# Redesigning a minibinder for a CoA-binding domain-containing protein

The target is a CoA-binding domain-containing protein.

Target sequence: MSQPTVAIIGASADRQKYGNKSVRAHLKQGYKVFPVHPTETNIEGLTAYTSLAGIPDVHLNRISVYVPPHIGMGLLEEIQAKGADELWFNPGSESPELLQRASDLGLNIIQACSIVDIGESPSAHPD

Starting minibinder: NLALKKVEEKAQALIEYFRENPNKKEQVRGFATFLAFAIHQGVSLEQLERIFQKILRAVDDEKLKEKLRVAFKDNIEQYQNGPDY

Structure prediction before any mutation:
């Protein structure tokens, strides 16, 4: 009955970016999607948030990361404070140091494409 | 070549994992994790493609093979495009 929730860190208004394709793919699969971007207020017709703390849901099913490892490193405490069942590092967003730190914080890390995981494909979501 | 040997050993472990875990969603996740490992070890794309073909030959399930081909293409393209904010 409950709708699954996802925050997409590094969501983008640029439809060529995987952070945008991820918004569209998760919407198609029935997720309640919270795009997260430092300055955008609307992505794909959805309210976009500048931080996880601004998202009204207390706990999320999924947080999916598309930012560079250096940026993601700076977000780990915020990610931990928000809480999610799964923390996805999509291809290119991970580094050994980042993954170790996230693991030390007790986060449930998945290193894979979160779009593919929900039965979608990035190529099925055109620019 | 030490990096390549580590990646080849991990690929063999993945093949055994596929045999023990017939859930295709879990198998595709395991494959993506393997690709991340291989990329971070620094093997060339040419080396990784050869290892991928060895993995495909060890898989009997044609549906799994197709899912792995899609996952390979998708993951490599994402690594090549890189993240952006």
């Amino acid at each position: 009955m409950s709708q699954p929730t996802v925050a997409i860190i590094g969501a983008s208004a640029d439809r060529q970016k995987y952070g945008n394709k991820s918004v569209r793919a998760h919407l198609k699969q029935g997720y309640k999607v919270f795009p997260v971007h430092p300055t955008e207020t609307n992505i794909e017709g959805l309210t976009a948030y500048t931080s996880l703390a601004g998202i009204p849901d207390v706990h999320l099913n999924r947080i999916s990361v598309y930012v560079p490892p250096h940026i993601g490193m700076g977000l780990l405490e915020e990610i931990q404070a928000k809480g999610a069942d799964e923390l996805w590092f999509n291809p290119g967003s991970e580094s050994p140091e980042l993954l170790q730190r996230a693991s030390d914080l007790g986060l449930n890390i998945i290193q894979a494409c979160s779009i593919v995981d929900i039965g979608e494909s990035p190529s099925a979501h055109p620019d | 070549n030490l990096a390549l040997k580590k990646v080849e050993e991990k690929a063999q472990a993945l093949i055994e994992y596929f045999r023990e875990n017939p859930n295709k969603k879990e198998q595709v996740r395991g494959f993506a994790t393997f690709l991340a490992f291989a990329i971070h070890q620094g093997v060339s794309l040419e080396q990784l493609e050869r290892i991928f073909q060895k993995i495909l030959r060890a898989v009997d399930d044609e549906k799994l093979k197709e899912k792995l081909r899609v996952a390979f293409k998708d993951n490599i393209e994402q690594y090549q495009n890189g993240p952006d904010y």

All structures and binding effects here are model predictions, so experiments might show something different.

## Trial 1: D84G

The binder's Asp84 sits in the loop at its C-terminal end, resting against the target's Lys17. With D84G, the predicted interaction is reinforced, and this design becomes the parent on which the next mutations are made.

Gly84 forms a backbone-to-backbone hydrogen bond with target Tyr66. Beside it, binder Pro83 now meets target Ser93, and binder Tyr85 gains a backbone hydrogen bond to target Ser12. Glycine allows backbone angles that other residues resist, which probably lets the loop settle closer to the target.

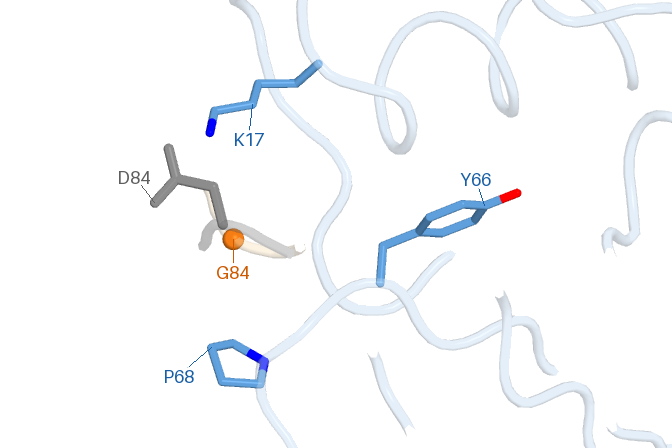
D84G near target Lys17, Tyr66 and Pro68, with the old side chain in gray, the new residue in orange and target residues in blue. Throughout, dashed lines are the polar contacts of just the one model drawn; the discussion ignores those that don't recur across predictions.

## Trial 2: A36S+Q78M

Ala36, in the binder's helix 2, only grazes target Glu94 and Gln111. Gln78, in its helix 4, lies against target Tyr18 and Pro91. Compared with the parent, the binder carrying A36S+Q78M shows a gain in predicted affinity, and both mutations are kept.

Ser36 hydrogen-bonds to target Glu94, while Met78 retains the glutamine's partners and adds target Cys113. Binder Asn81 also gains a hydrogen bond to target Tyr18. A hydroxyl suits a neighboring carboxylate, and methionine suits a largely nonpolar patch, so either mutation, or both, could be responsible.

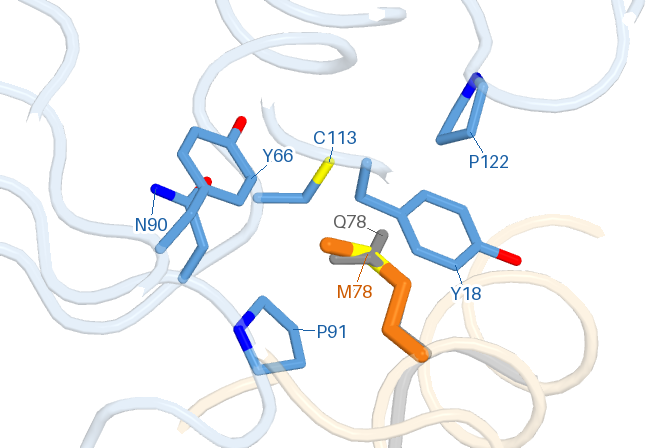
Q78M among target Tyr18, Tyr66, Asn90, Pro91, Cys113 and Pro122.

## Trial 3: H40L+P83Y

His40, in binder helix 2, lies along target Glu94, Ser95 and Pro96 and hydrogen-bonds to the Glu94 backbone. Pro83, in the binder's terminal loop, touches target Tyr66, Val67, Pro68 and Gly92. Modelling H40L+P83Y suggests poorer binding, so the parent stays.

Leu40 keeps the packing but cannot make the hydrogen bond. Tyr83 reaches further, adding target Pro91 and Ser93 and bonding to the Pro91 backbone. However, the backbone bonds from binder Gly84 and Tyr85 to target Tyr66 and Ser12 disappear. The larger ring may unseat the loop, though its effect cannot be separated from that of the leucine.

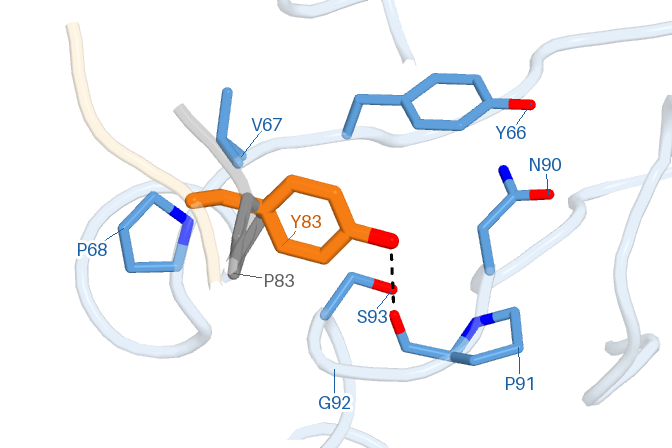
P83Y beside target Tyr66 to Pro68 and Asn90 to Ser93.

## Trial 4: E77Y

Glu77, in binder helix 4, makes only glancing contact with target Tyr18. Relative to the parent, predicted binding deteriorates with E77Y, and the mutation is dropped.

Tyr77 does pack against target Tyr18, but binder Asn81 loses both its packing and its hydrogen bond there. The new ring appears to gain its contact at the expense of a more useful one.

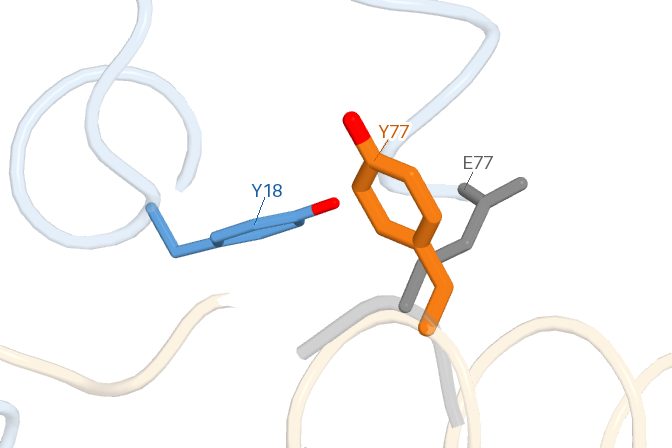
E77Y next to target Tyr18.

## Trial 5: A32G

Ala32, in binder helix 2, sits against target Ala112. The sequence containing A32G is predicted to bind more tightly and becomes the parent.

Gly32 itself only brushes target Gln111 and Ala112, but its neighbor Thr33 gains a backbone-to-backbone hydrogen bond with target Gln111. Further off, binder Met78 picks up target Tyr66, while binder Lys25 loses a hydrogen bond to the backbone of target Asp117. Glycine usually destabilizes a helix, but removing the methyl group may let this one approach the target's strand more closely.

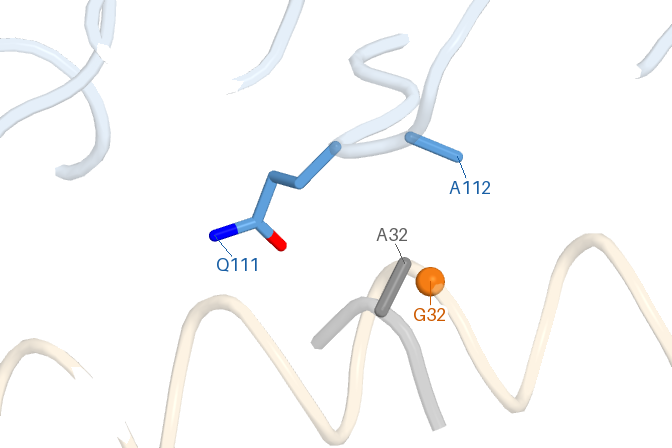
A32G opposite target Gln111 and Ala112.

## Trial 6: Y79R

Tyr79, in binder helix 4, covers target Pro91, Gly92 and Glu94 and hydrogen-bonds to that glutamate. Y79R gives a better predicted binder and is carried forward.

Arg79 still leans on target Pro91 and now forms a salt bridge with Glu94. Binder Ser36 also settles against target Glu94 and Gln111, hydrogen-bonding to the latter. The charge pairing and closer fit plausibly outweigh the losses, which include the hydrogen bond between binder Asn81 and target Tyr18.

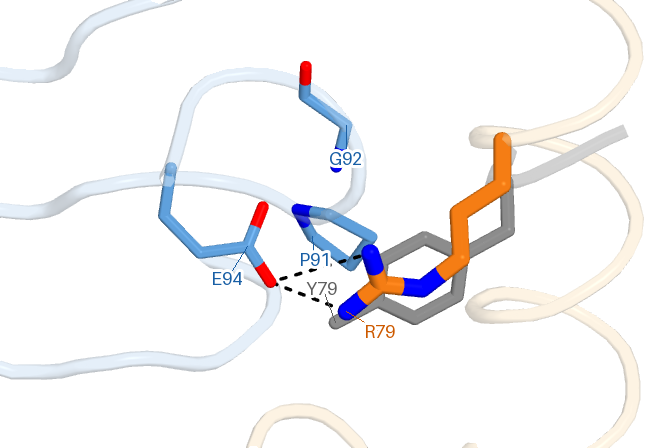
Y79R with target Pro91, Gly92 and Glu94.

## Trial 7: H40F

Binder His40 still lines target Glu94, Ser95 and Pro96, with its hydrogen bond to the Glu94 backbone. With H40F, the modelled interaction is essentially undisturbed, and the parent is retained.

Phe40 gives up the hydrogen bond but extends to target Leu99, while binder Ser36 loses its hold on target Gln111. The extra nonpolar contact seems to roughly repay what is lost.

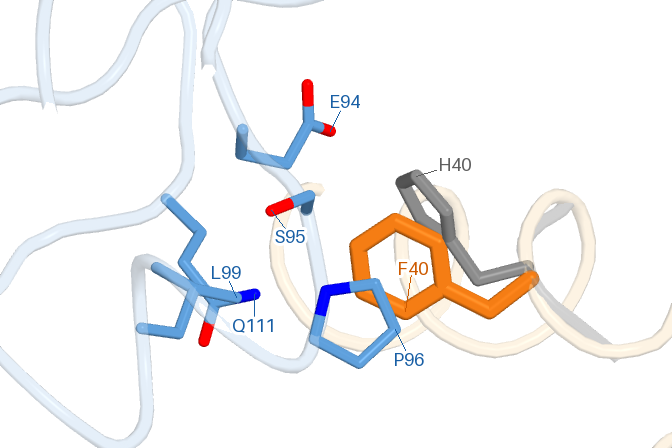
H40F near target Glu94, Ser95, Pro96, Leu99 and Gln111.

## Trial 8: N75D

Asn75, in binder helix 4, rests on target Pro91. Compared with the parent, the binder carrying N75D shows a loss of predicted affinity and is set aside.

Asp75 touches the same proline, but other contacts fall away, including a salt bridge from binder Arg29 to target Glu86 and the packing of binder Lys25 against target Asp117. Aspartate is nearly the same shape as asparagine, so the likely problem is a negative charge beside a nonpolar ring, or the loss of the amide's hydrogen-bond donor.

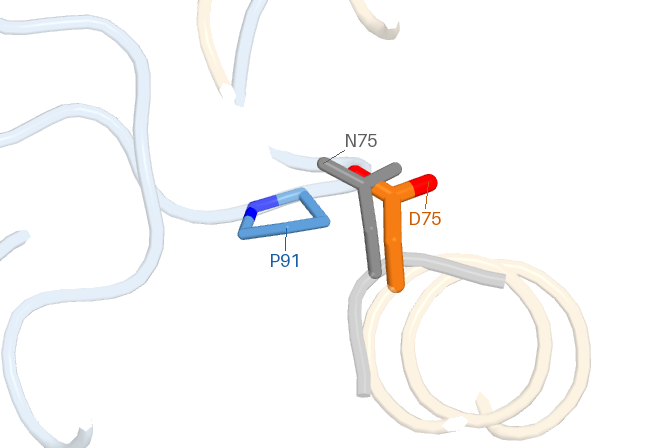
N75D beside target Pro91.

## Trial 9: T33K

Thr33, in binder helix 2, meets target Gln111 through a hydrogen bond between their backbones. Modelling T33K suggests about the same binding, so threonine stays.

Lys33 makes the same bond, and no other contacts change. A contact made through the main chain can be indifferent to the side chain, which probably explains the tolerance.

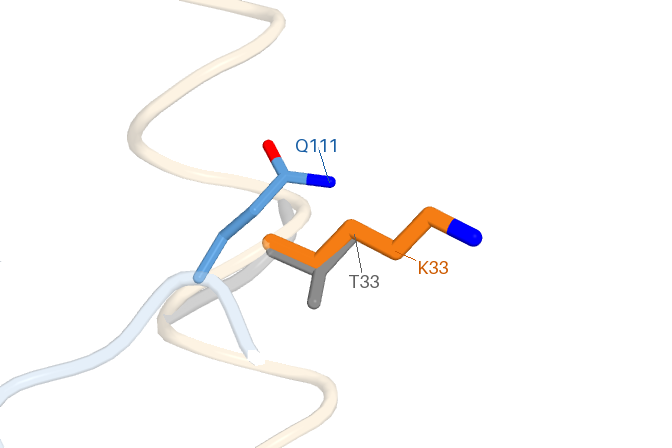
T33K alongside target Gln111.

## Trial 10: V70R

Val70, in binder helix 4, has no consistent contact with the target. Relative to the parent, computed binding deteriorates with V70R, and the mutation is not kept.

Arg70 just skims target Ser121. Meanwhile, binder Asp74 comes away from target Cys113 and Val116, and binder Met78 from target Asn90. The long, charged side chain finds no real partner and may disturb how the helix sits.

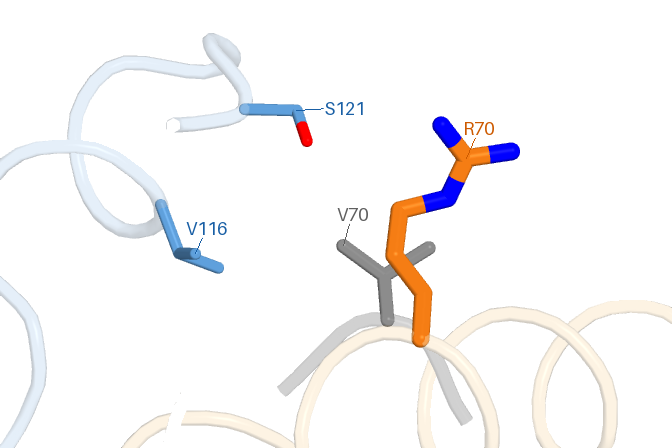
V70R near target Val116 and Ser121.

## Trial 11: N81P

Asn81, at the end of binder helix 4, packs against target Tyr18 and hydrogen-bonds to target Lys17 and the backbone of Gln16. The sequence containing N81P is predicted to bind more loosely, so the parent stands.

Pro81 makes no lasting contact, and the binder shifts on the target. Some new contacts form, such as binder Pro83 with target Gln16, but even the distant binder residues Ser36 and His40 lose interactions with target Glu94. Proline restricts the backbone and lacks an amide hydrogen, so it probably distorts the junction of helix and loop.

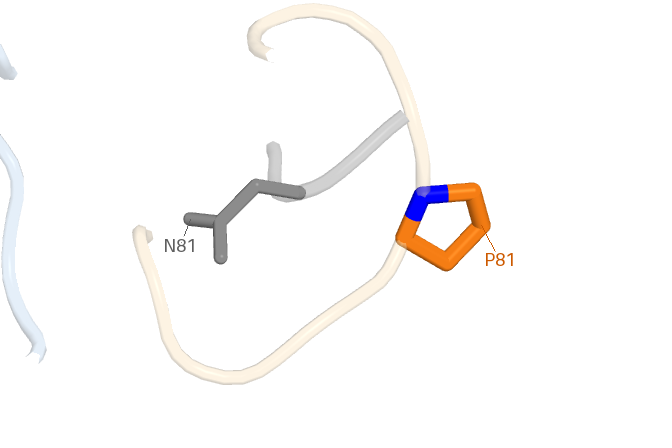
N81P, with the parent binder laid onto the new pose.

## Trial 12: R29M

Arg29, in binder helix 2, forms salt bridges with target Glu86 and Asp117 and lies against Trp88 and Ile110. It is also close to the like charge of target Arg62. R29M gives a far worse predicted binder and is discarded.

Met29 touches target Trp88, Val116 and Asp117 but cannot form salt bridges. Those bridges appear to be worth much more than any relief from repulsion by target Arg62. An unfavorable-looking contact has to be weighed against everything else the residue does.

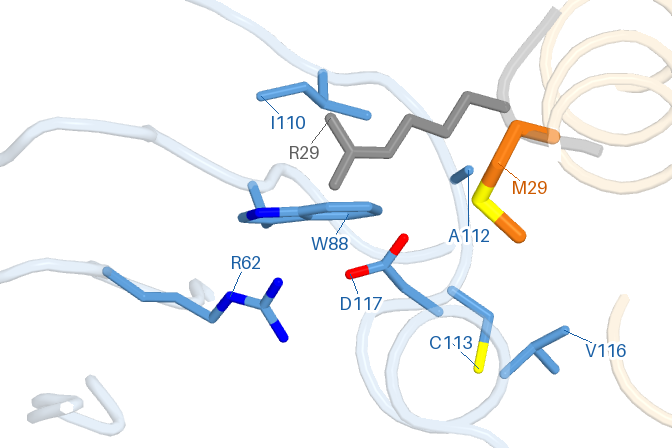
R29M among target residues including Arg62, Trp88, Ile110, Val116 and Asp117.

## Trial 13: E77F

Binder Glu77 remains at the fringe of the interface, hardly reaching target Tyr18. With E77F, the predicted interaction is undermined, and glutamate stays.

Phe77 makes no firmer contact. Binder Asn81 loses its packing against target Tyr18 and its bond to the Gln16 backbone, and binder Gly82 loses a backbone hydrogen bond to target Lys17. As with E77Y, an aromatic ring here seems to dislodge nearby binder residues from this target loop.

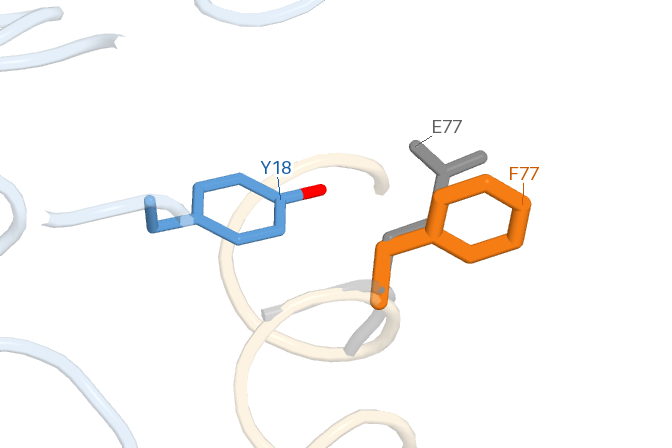
E77F next to target Tyr18.

## Trial 14: H40F+N81K

In the parent, His40 contacts target Glu94 to Pro96, and Asn81 engages target Gln16 to Tyr18. The binder carrying H40F+N81K shows essentially no change in predicted affinity, and neither mutation is adopted.

Phe40 again reaches target Leu99. Lys81 loses the asparagine's hydrogen bonds but stays against target Tyr18. Since H40F alone is about neutral, lysine is probably tolerated too. Packing between position 81 and target Tyr18, which is lost with N81P, E77Y and E77F, may matter more than those bonds.

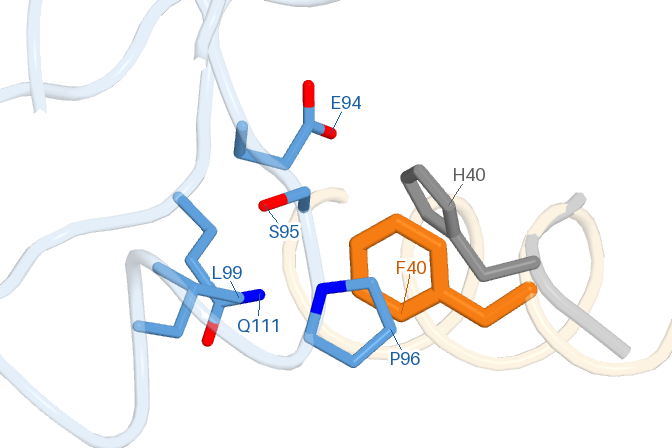
H40F in the double mutant, with target Glu94, Ser95, Pro96, Leu99 and Gln111.

## Trial 15: D74N

Asp74, in binder helix 4, touches target Cys113, Val116 and Pro122. Modelling D74N suggests roughly unchanged binding, and the parent is kept.

Asn74 retains only target Pro122, while binder Pro83 gains target Ser93. The aspartate has no salt bridge with the target to lose, which may be why its charge is dispensable.

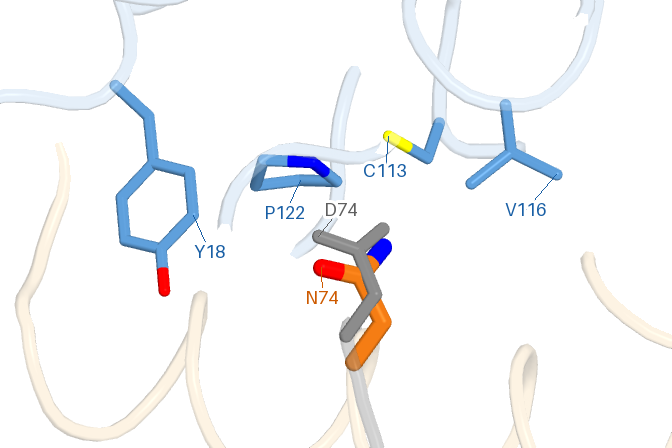
D74N near target Tyr18, Cys113, Val116 and Pro122.

## Trial 16: N75H

Binder Asn75 has target Pro91 as its packing partner. Relative to the parent, predicted binding deteriorates with N75H, so asparagine remains.

His75 touches the same proline and nothing else changes, so the contacts do not explain the result. With aspartate also disfavored, the site may prefer a small, neutral amide.

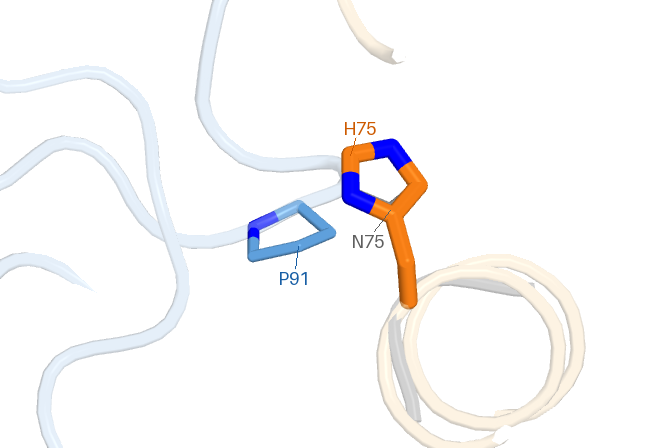
N75H beside target Pro91.

## The final design

The best design is the one from trial 6, carrying A32G+A36S+Q78M+Y79R+D84G. It is predicted to bind far better than the starting design, and its interface is modelled with confidence.

Final sequence: NLALKKVEEKAQALIEYFRENPNKKEQVRGFGTFLSFAIHQGVSLEQLERIFQKILRAVDDEKLKEKLRVAFKDNIEMRQNGPGY

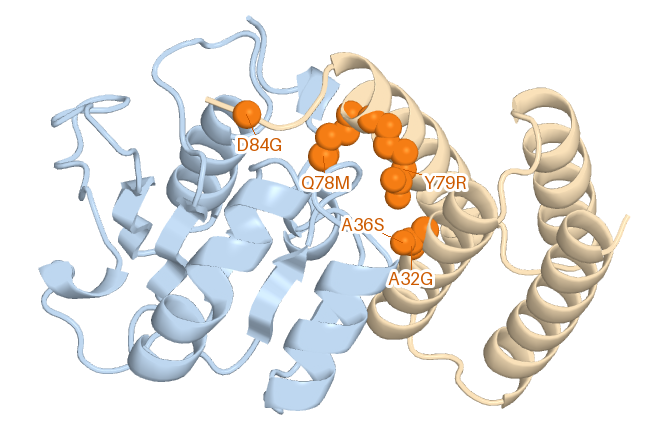
The final complex, with the target in pale blue, the binder in pale orange and side chains that differ from the start as orange spheres.

## What this target wants from a binder

On binder helix 2, the predictions strongly favor arginine at 29, where it pairs with target Glu86 and Asp117. They also favor glycine at 32, probably to let the backbone at 33 reach target Gln111. Position 33 accepts threonine or lysine, and 40 accepts histidine or phenylalanine.

On helix 4, they favor asparagine at 75 against target Pro91, arginine at 79 for target Glu94, and a side chain at 81 that stays against target Tyr18. Serine at 36 and methionine at 78 are favored as a pair, offering a hydroxyl to target Glu94 and a nonpolar chain to target Tyr18, Pro91 and Cys113. In the terminal loop, they favor glycine at 84, whose backbone bonds to target Tyr66 while binder Pro83 and Tyr85 pack on either side.

The predictions argue against removing the charge at 29, and against arginine at 70, aspartate or histidine at 75, aromatic rings at 77, proline at 81, and leucine at 40 combined with tyrosine at 83. Several of these add a local contact while costing others, so each mutation is best judged across the whole interface.